# Nanobody recognition of a Phaeobacter toxin

The target is a toxin from Phaeobacter: MGQPDPLSLYLTPKAQSDLEEVWLYSVRTWGREQADLYLDTLEQVFETLCYLPELAREYTEISPAVRMHQTGQHVVIYQAQADHLAVIRILGVRQNWRGVIRALDA

The starting nanobody, numbered sequentially along its chain, is: EVQLVESGGGVVQPGGSLRLSCVASRITYRIHAMAWYRQTPGNQRDWLATIYSSGRTNYADSVKGRFTVSRDNAKNTVYLQMNSLRPEDTALYYCRDILWDYWGQGTLVTVSS

Predicted starting complex, target first:
Amino acid sequence: MGQPDPLSLYLTPKAQSDLEEVWLYSVRTWGREQADLYLDTLEQVFETLCYLPELAREYTEISPAVRMHQTGQHVVIYQAQADHLAVIRILGVRQNWRGVIRALDA
Amino acid sequence: EVQLVESGGGVVQPGGSLRLSCVASRITYRIHAMAWYRQTPGNQRDWLATIYSSGRTNYADSVKGRFTVSRDNAKNTVYLQMNSLRPEDTALYYCRDILWDYWGQGTLVTVSS
């Protein structure tokens, strides 16, 4: 037996909407080919987090706690759940992510 | 608008094999992480396997060693090779585009004598 089994990947509806916005912005800024490559990069981050769900520290200031992993120009907000990795949001590094995170607590 | 179409289901004897295909069409973007699920009546869909754009894979314990997922990016197609089939593998099998949450309509696999 090699590595432990990774968590299965799940994106919330809000995270999927975030990802669509990232893709659309990337297409407008860099063109389709580069946008697709950037999505490959984000997917590789998601894959890594599925193998190493505790890679980022927990932000316990909200309940339930989330983990935040910065990659390039975005922050991946996620939770490690029993059988899956839940990607909650994908936000720009300059966004008011604190305000967004507090909305999750509501 | 991605459209996913599964195929390759059918009736097979216990111990037999089947290969499922999932073709993505009408894609605005190329496919990324793809997964296979299955569902029996009255139950939730069970995750079976994921394959990433990199080709890296992971599997549910229930199918590990018997099922293999693969992909052909040139054809926007993913495959599920199912070996050593058992009656409990009887289900409707779905592929899913994980990032965008698109699902196919499913292909039926029946394992019986």

All structures and outcomes here are computed predictions, untested by experiment.

## Contacts from CDR3 and CDR2

In our computational screen, the binder mutation R96→Y is predicted to weaken binding greatly. In the parent sequence, the best design so far, R96 only grazes target L9, Y10 and Q16 from CDR3. The variant has no reliable placement on the target, a loss those faint contacts do not explain.

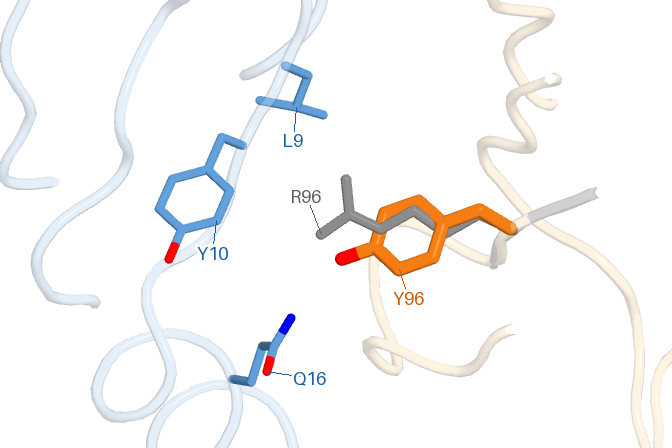
R96→Y is overlaid on the parent pose, with the old side chain gray, the new one orange, and target L9, Y10 and Q16 blue. Throughout, dashed lines are the polar contacts of just the one model drawn; the description keeps to bonds found in a majority of the models.

Against the parent sequence, S53→Y, R56→K and I98→V are predicted to make a poorer binder. Position 53 trades hydrogen bonding with target E43 for packing against D40. Binder K56 keeps its charge but loses the arginine's salt bridge to target E47 and hydrogen bonds to Q3 and Y51. Since V98 still meets target L9, the CDR2 mutations seem the likelier cause.

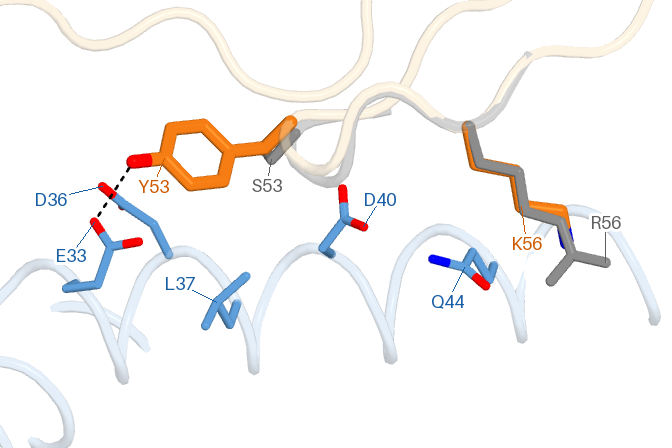
R56→K and S53→Y appear with target D36, L37, D40 and Q44, the parent overlaid on the new pose.

For the variant with S53→K, N58→Y and D101→K, predicted affinity declines sharply. The parent's S53 hydrogen-bonds to target E43, while its N58 and D101 rest against target P6 and Q16. All three replacements are larger and one reverses a charge, but without a dependable model of the complex their effects remain unclear.

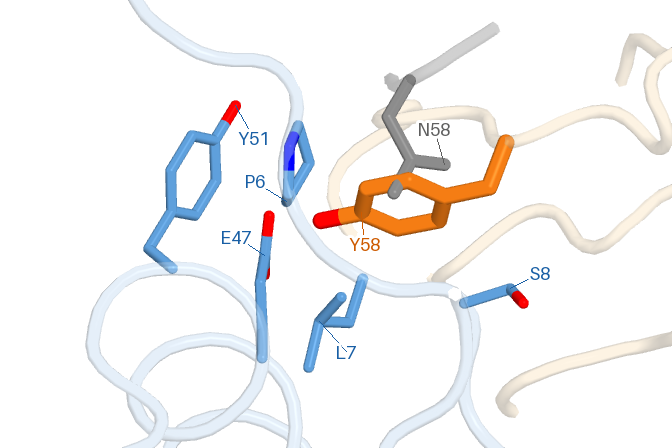
N58→Y is shown with target P6, L7, S8, E47 and Y51.

## Binder position 52 and the neighboring loops

Carrying Y52→K, the binder is expected to attach far less firmly. The CDR2 tyrosine lies against target E43 and E47, a helical turn apart. Lysine might seem a natural partner for these glutamates, yet no convincing complex emerges. The site probably values the broad packing surface of a ring above an added positive charge.

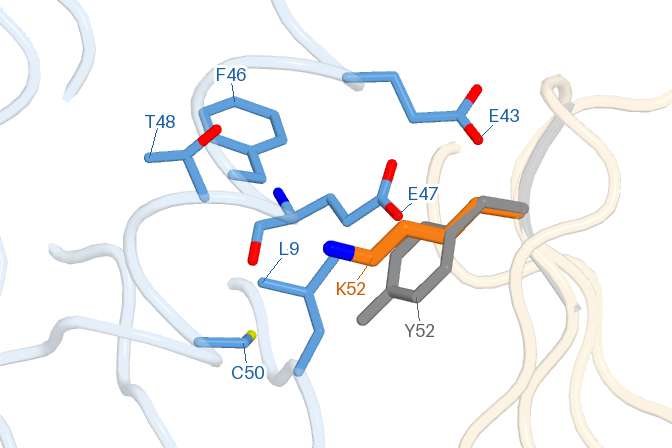
Y52→K is overlaid on the parent pose beside target E43, F46, E47 and C50.

The screen predicts that T28→W, R30→H and Y52→K together weaken binding. Besides the ring at 52, this variant removes the CDR1 arginine that pairs with target D40. It also enlarges residue 28, whose backbone hydrogen-bonds to target R32. The decline is milder than with Y52→K alone, but the uncertain binding geometry offers no reason why.

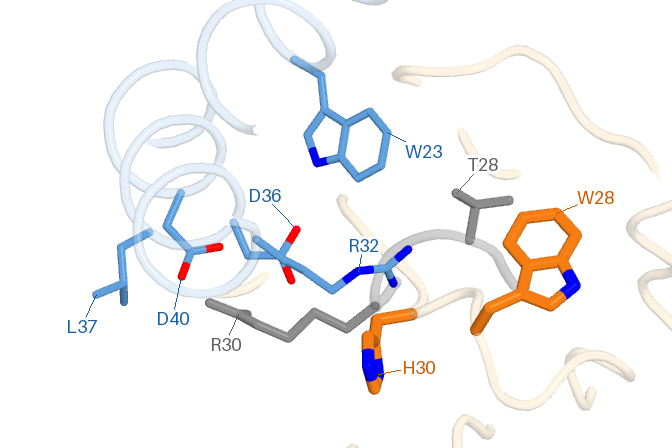
T28→W and R30→H are overlaid on the parent pose near target W23, R32, D36 and D40.

Relative to the parent sequence, Y52→D, L99→Y and D101→A give a much poorer predicted binder, with no settled orientation. Aspartate at 52 would face the like charges of target E43 and E47. Tyrosine at 99 would bring bulk and a hydroxyl to the nonpolar patch of target L11, L19 and F46, and alanine at 101 offers target Q16 less surface. Any of these could contribute.

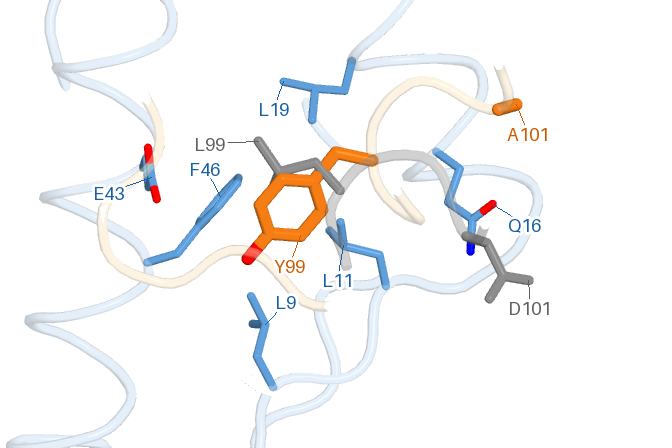
L99→Y and D101→A are shown with target L11, Q16, L19 and F46.

## Target D40 and the wider interface

With H32→I and W100→S, computed affinity falls steeply. Binder H32 touches target L39 and hydrogen-bonds to D40, while binder W100 spreads across target L19, E20, W23 and L39. An isoleucine side chain cannot hydrogen-bond, and serine cannot cover a tryptophan's area. Either loss may explain why the variant cannot be placed with confidence.

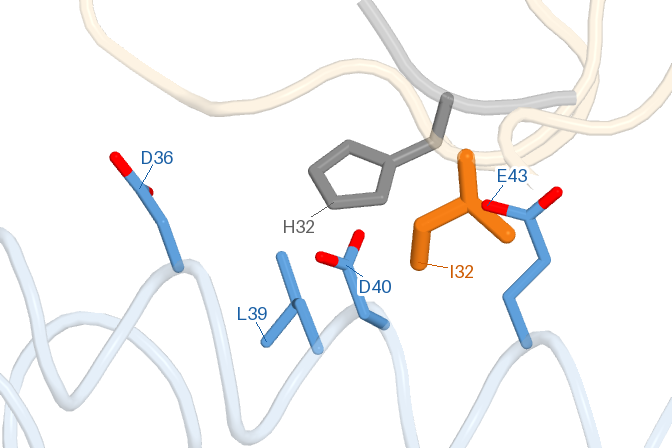
H32→I is overlaid on the parent pose beside target D36, L39, D40 and E43.

Carrying Y52→R and R56→F, the binder is predicted to hold less firmly. Its R52 takes over the salt bridge to target E47, but F56 finds no lasting partner. The binder shifts, parting its N58 from target P6 and its K64 from target D5. Relocating the charge apparently does not replace the original CDR2 arrangement.

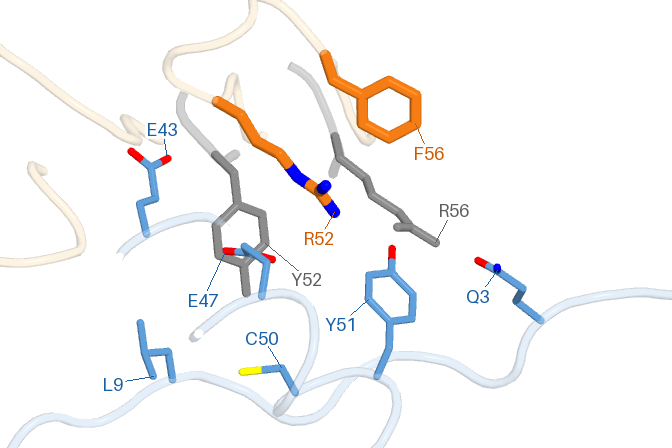
Y52→R and R56→F are shown with target Q3, E43, E47 and Y51.

In the screen, N58→D with D101→N is predicted to weaken binding. The pair removes a negative charge beside target Q16 and adds one beside target P6. Repulsion from the adjacent target D5 is conceivable, although the modelled complex is too uncertain to show it.

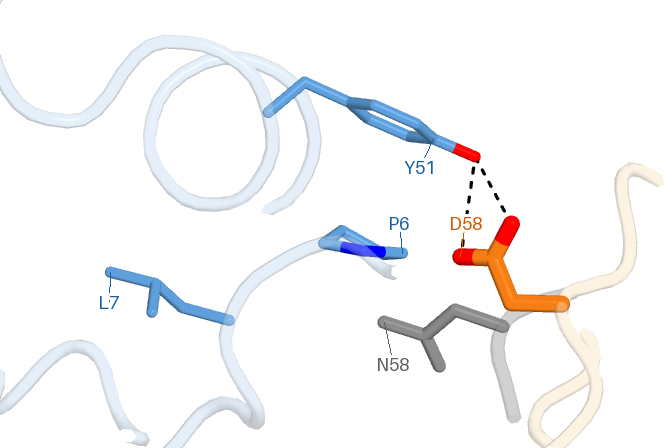
N58→D is shown with target P6, L7 and Y51.

Against the parent sequence, R30→G and I98→L are predicted to leave a far poorer binder. Glycine gives up the salt bridge to target D40 and may loosen CDR1, while leucine alters the branching of a side chain resting on target L9. No clear binding mode remains, and neither mutation can be singled out.

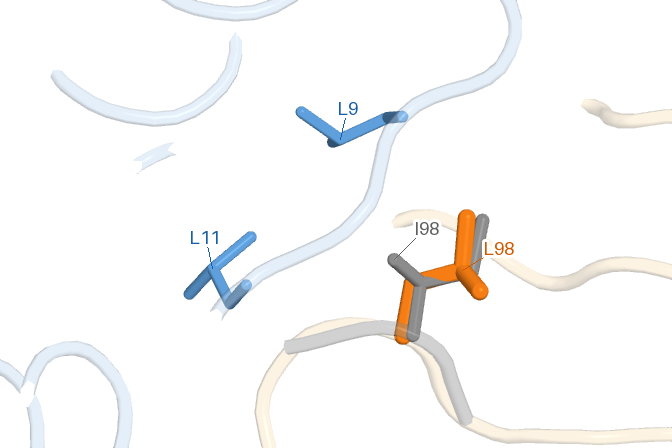
I98→L is overlaid on the parent pose next to target L9 and L11.

For the H32→R variant, predicted affinity improves greatly. The histidine reaches target L39 and D40. The arginine keeps the L39 contact, forms salt bridges with both D36 and D40, hydrogen-bonds to the D36 backbone and lies against E43. Its length and stable positive charge appear well matched to this acidic helix face.

Elsewhere, binder N58 and I98 gain hydrogen bonds to target P6 and Q16, while binder Y52 loses its packing on target E43 and binder R56 its hydrogen bond to target Q3. This variant becomes the parent sequence.

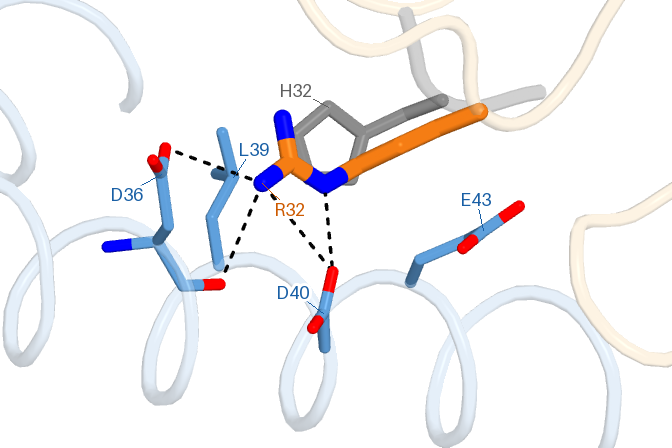
H32→R is shown with target D36, L39, D40 and E43.

## Around target Q16, E43 and E47

Carrying Y52→H, S54→F and R96→Y, the binder is expected to attach much less firmly, and its position is unresolved. The ring against target E47 shrinks, and the serine that now hydrogen-bonds to that glutamate disappears. R96→Y, near target Q16, is damaging alone in the starting design and might suffice here too.

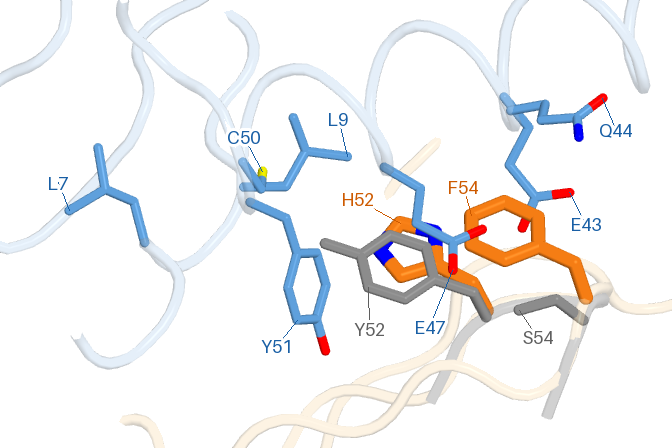
Y52→H and S54→F are overlaid on the parent pose near target E43, Q44, E47 and Y51.

The screen predicts much weaker binding for I98→D with D101→P. Binder I98 rests on target L9 and hydrogen-bonds through its backbone to Q16, which binder D101 also touches. A charge beside leucine is generally unfavorable, and proline may distort CDR3, though no trustworthy complex is available to confirm either idea.

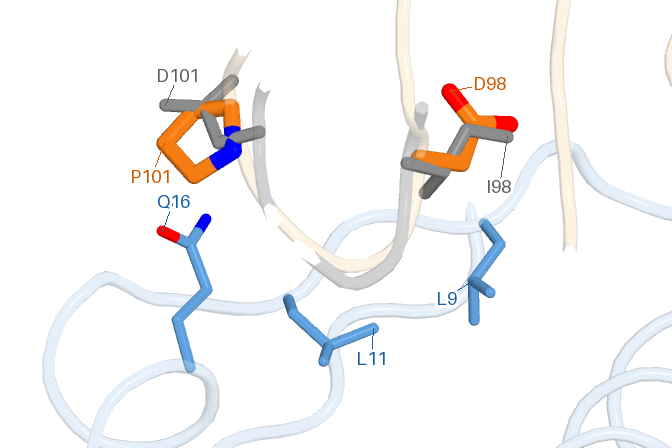
I98→D and D101→P are shown with target L9, L11 and Q16.

Compared with the parent sequence, A33→H, Y52→H and N58→M make a far poorer predicted binder that lacks a well-defined fit. Histidine at 33 may crowd target E43, and at 52 it offers target E47 a smaller ring. Methionine at 58 lacks the amide of an asparagine that hydrogen-bonds to the target backbone at P6 and L7.

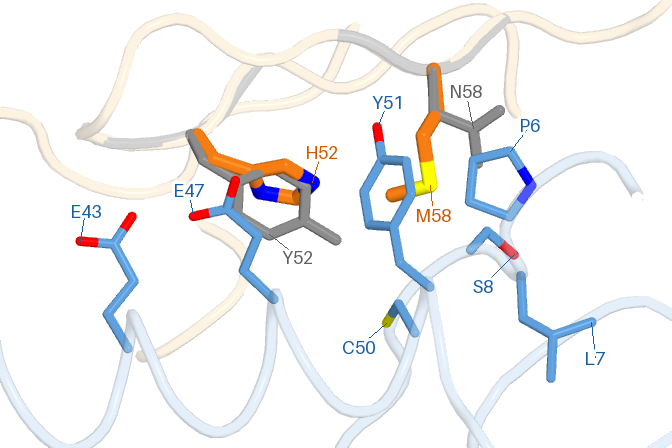
Y52→H and N58→M are overlaid on the parent pose near target P6, L7, E43 and E47.

For the D101→E variant, modelled affinity declines. The longer acid stays against target Q16 and adds a hydrogen bond to it, but the backbone of binder I98 loses its own bond to Q16. A flexible side chain may be a poor substitute for that backbone interaction.

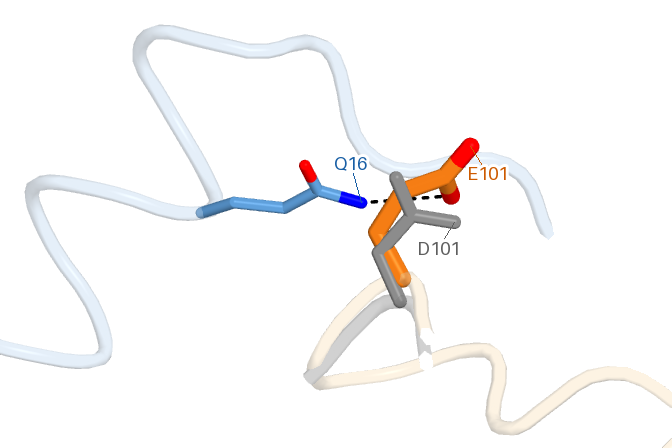
D101→E is shown with target Q16.

With S53→D, the binder is predicted to attach far less firmly. The serine engages target E43 through both backbone and side-chain hydrogen bonds. Aspartate replaces a hydroxyl donor with a negative charge right beside that glutamate, a plausible reason why no credible complex results.

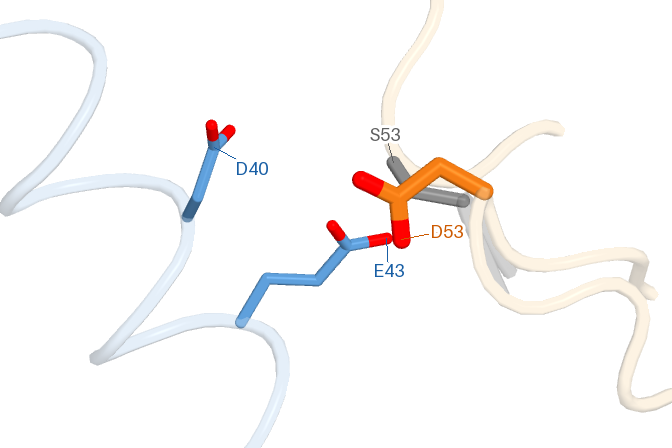
S53→D is overlaid on the parent pose beside target D40 and E43.

## CDR1 and the patch around target F46

In our screen, R30→K with L99→F is predicted to strengthen binding. Binder R30 has no persistent partner in the current parent, whereas K30 forms a salt bridge to target D40. Phenylalanine at 99 keeps contact with target E43 and F46 and reaches L19 instead of L11. Binder Y52 regains its packing on target E43 as A33 loses its own, and binder S54 releases target E47. Either mutation could supply the gain, and both enter the parent sequence.

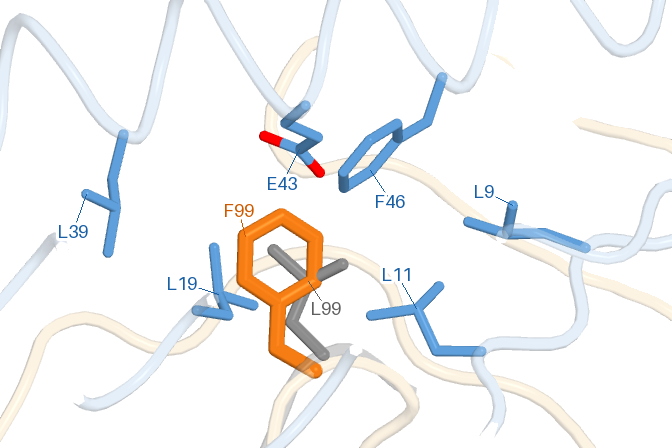
L99→F is shown with target L11, L19, E43 and F46.

Against this parent, the reversions R32→H and F99→L are predicted to leave a much poorer binder, with no assured placement. They remove the arginine bridging target D36 and D40 and the ring against target L19, E43 and F46. The large effect of H32→R alone points to position 32 as the likely main cause.

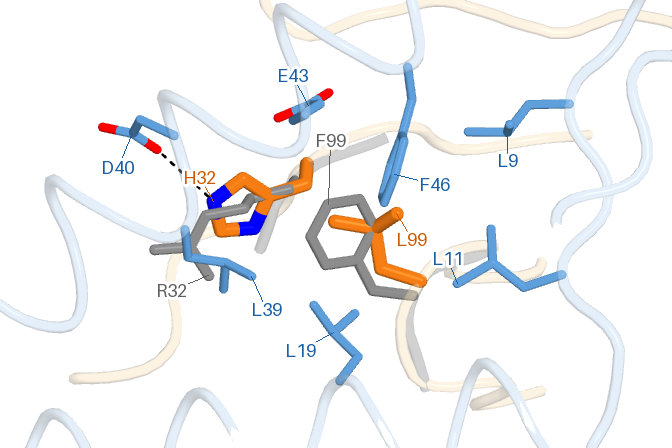
F99→L and R32→H are shown with target L19, L39, D40, E43 and F46.

For the variant with A33→L, Y52→W and F99→L, predicted affinity improves. Binder L33 keeps the backbone hydrogen bond to target E43 and reaches L9, which binder I98 no longer covers. W52 extends the tyrosine's footprint from target E43 and E47 to F46 and C50. L99 leaves target L19 but stays against E43 and F46, and its backbone bonds to Q16.

Binder S54 also recovers its hydrogen bond to target E47, while the binder's framework W47 leaves target S8. Fuller nonpolar packing probably explains the gain, though no single mutation can be credited. All three are kept.

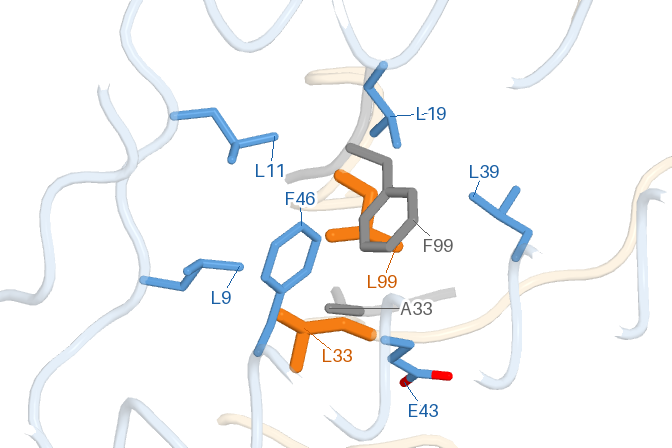
F99→L and A33→L are shown with target L9, L19, E43 and F46.

## The whole interface

The best design carries R30→K, H32→R, A33→L and Y52→W. It has a confidently modelled interface and is predicted to bind far better than the starting nanobody.

Its sequence is: EVQLVESGGGVVQPGGSLRLSCVASRITYKIRLMAWYRQTPGNQRDWLATIWSSGRTNYADSVKGRFTVSRDNAKNTVYLQMNSLRPEDTALYYCRDILWDYWGQGTLVTVSS

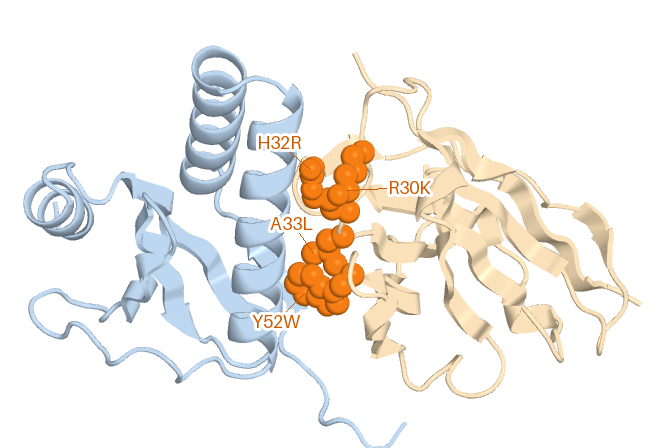
The final complex shows the target in pale blue and the binder in pale orange, with side chains that differ from the start as orange spheres.

The predictions favor a binder that complements the acidic helix face of target D36, D40, E43 and E47. Arginine at binder position 32 has the clearest support, since it helps on its own. Lysine at 30 and arginine at 56 supply further salt bridges, and the small serines at 53 and 54 hydrogen-bond to the glutamates.

They also favor close nonpolar packing beside those charges: leucine at binder position 33 against target L9, a large aromatic ring at 52, leucine or phenylalanine at 99 against target F46, and tryptophan at 100 across target L19 and W23. Most of these preferences rest on combined mutations and are correspondingly less certain.

The single mutations argue against an acid at binder position 53, lysine in place of the ring at 52, a longer acid at 101, and tyrosine in place of R96. Positive charge appears to help where it reaches a target carboxylate without sacrificing existing packing.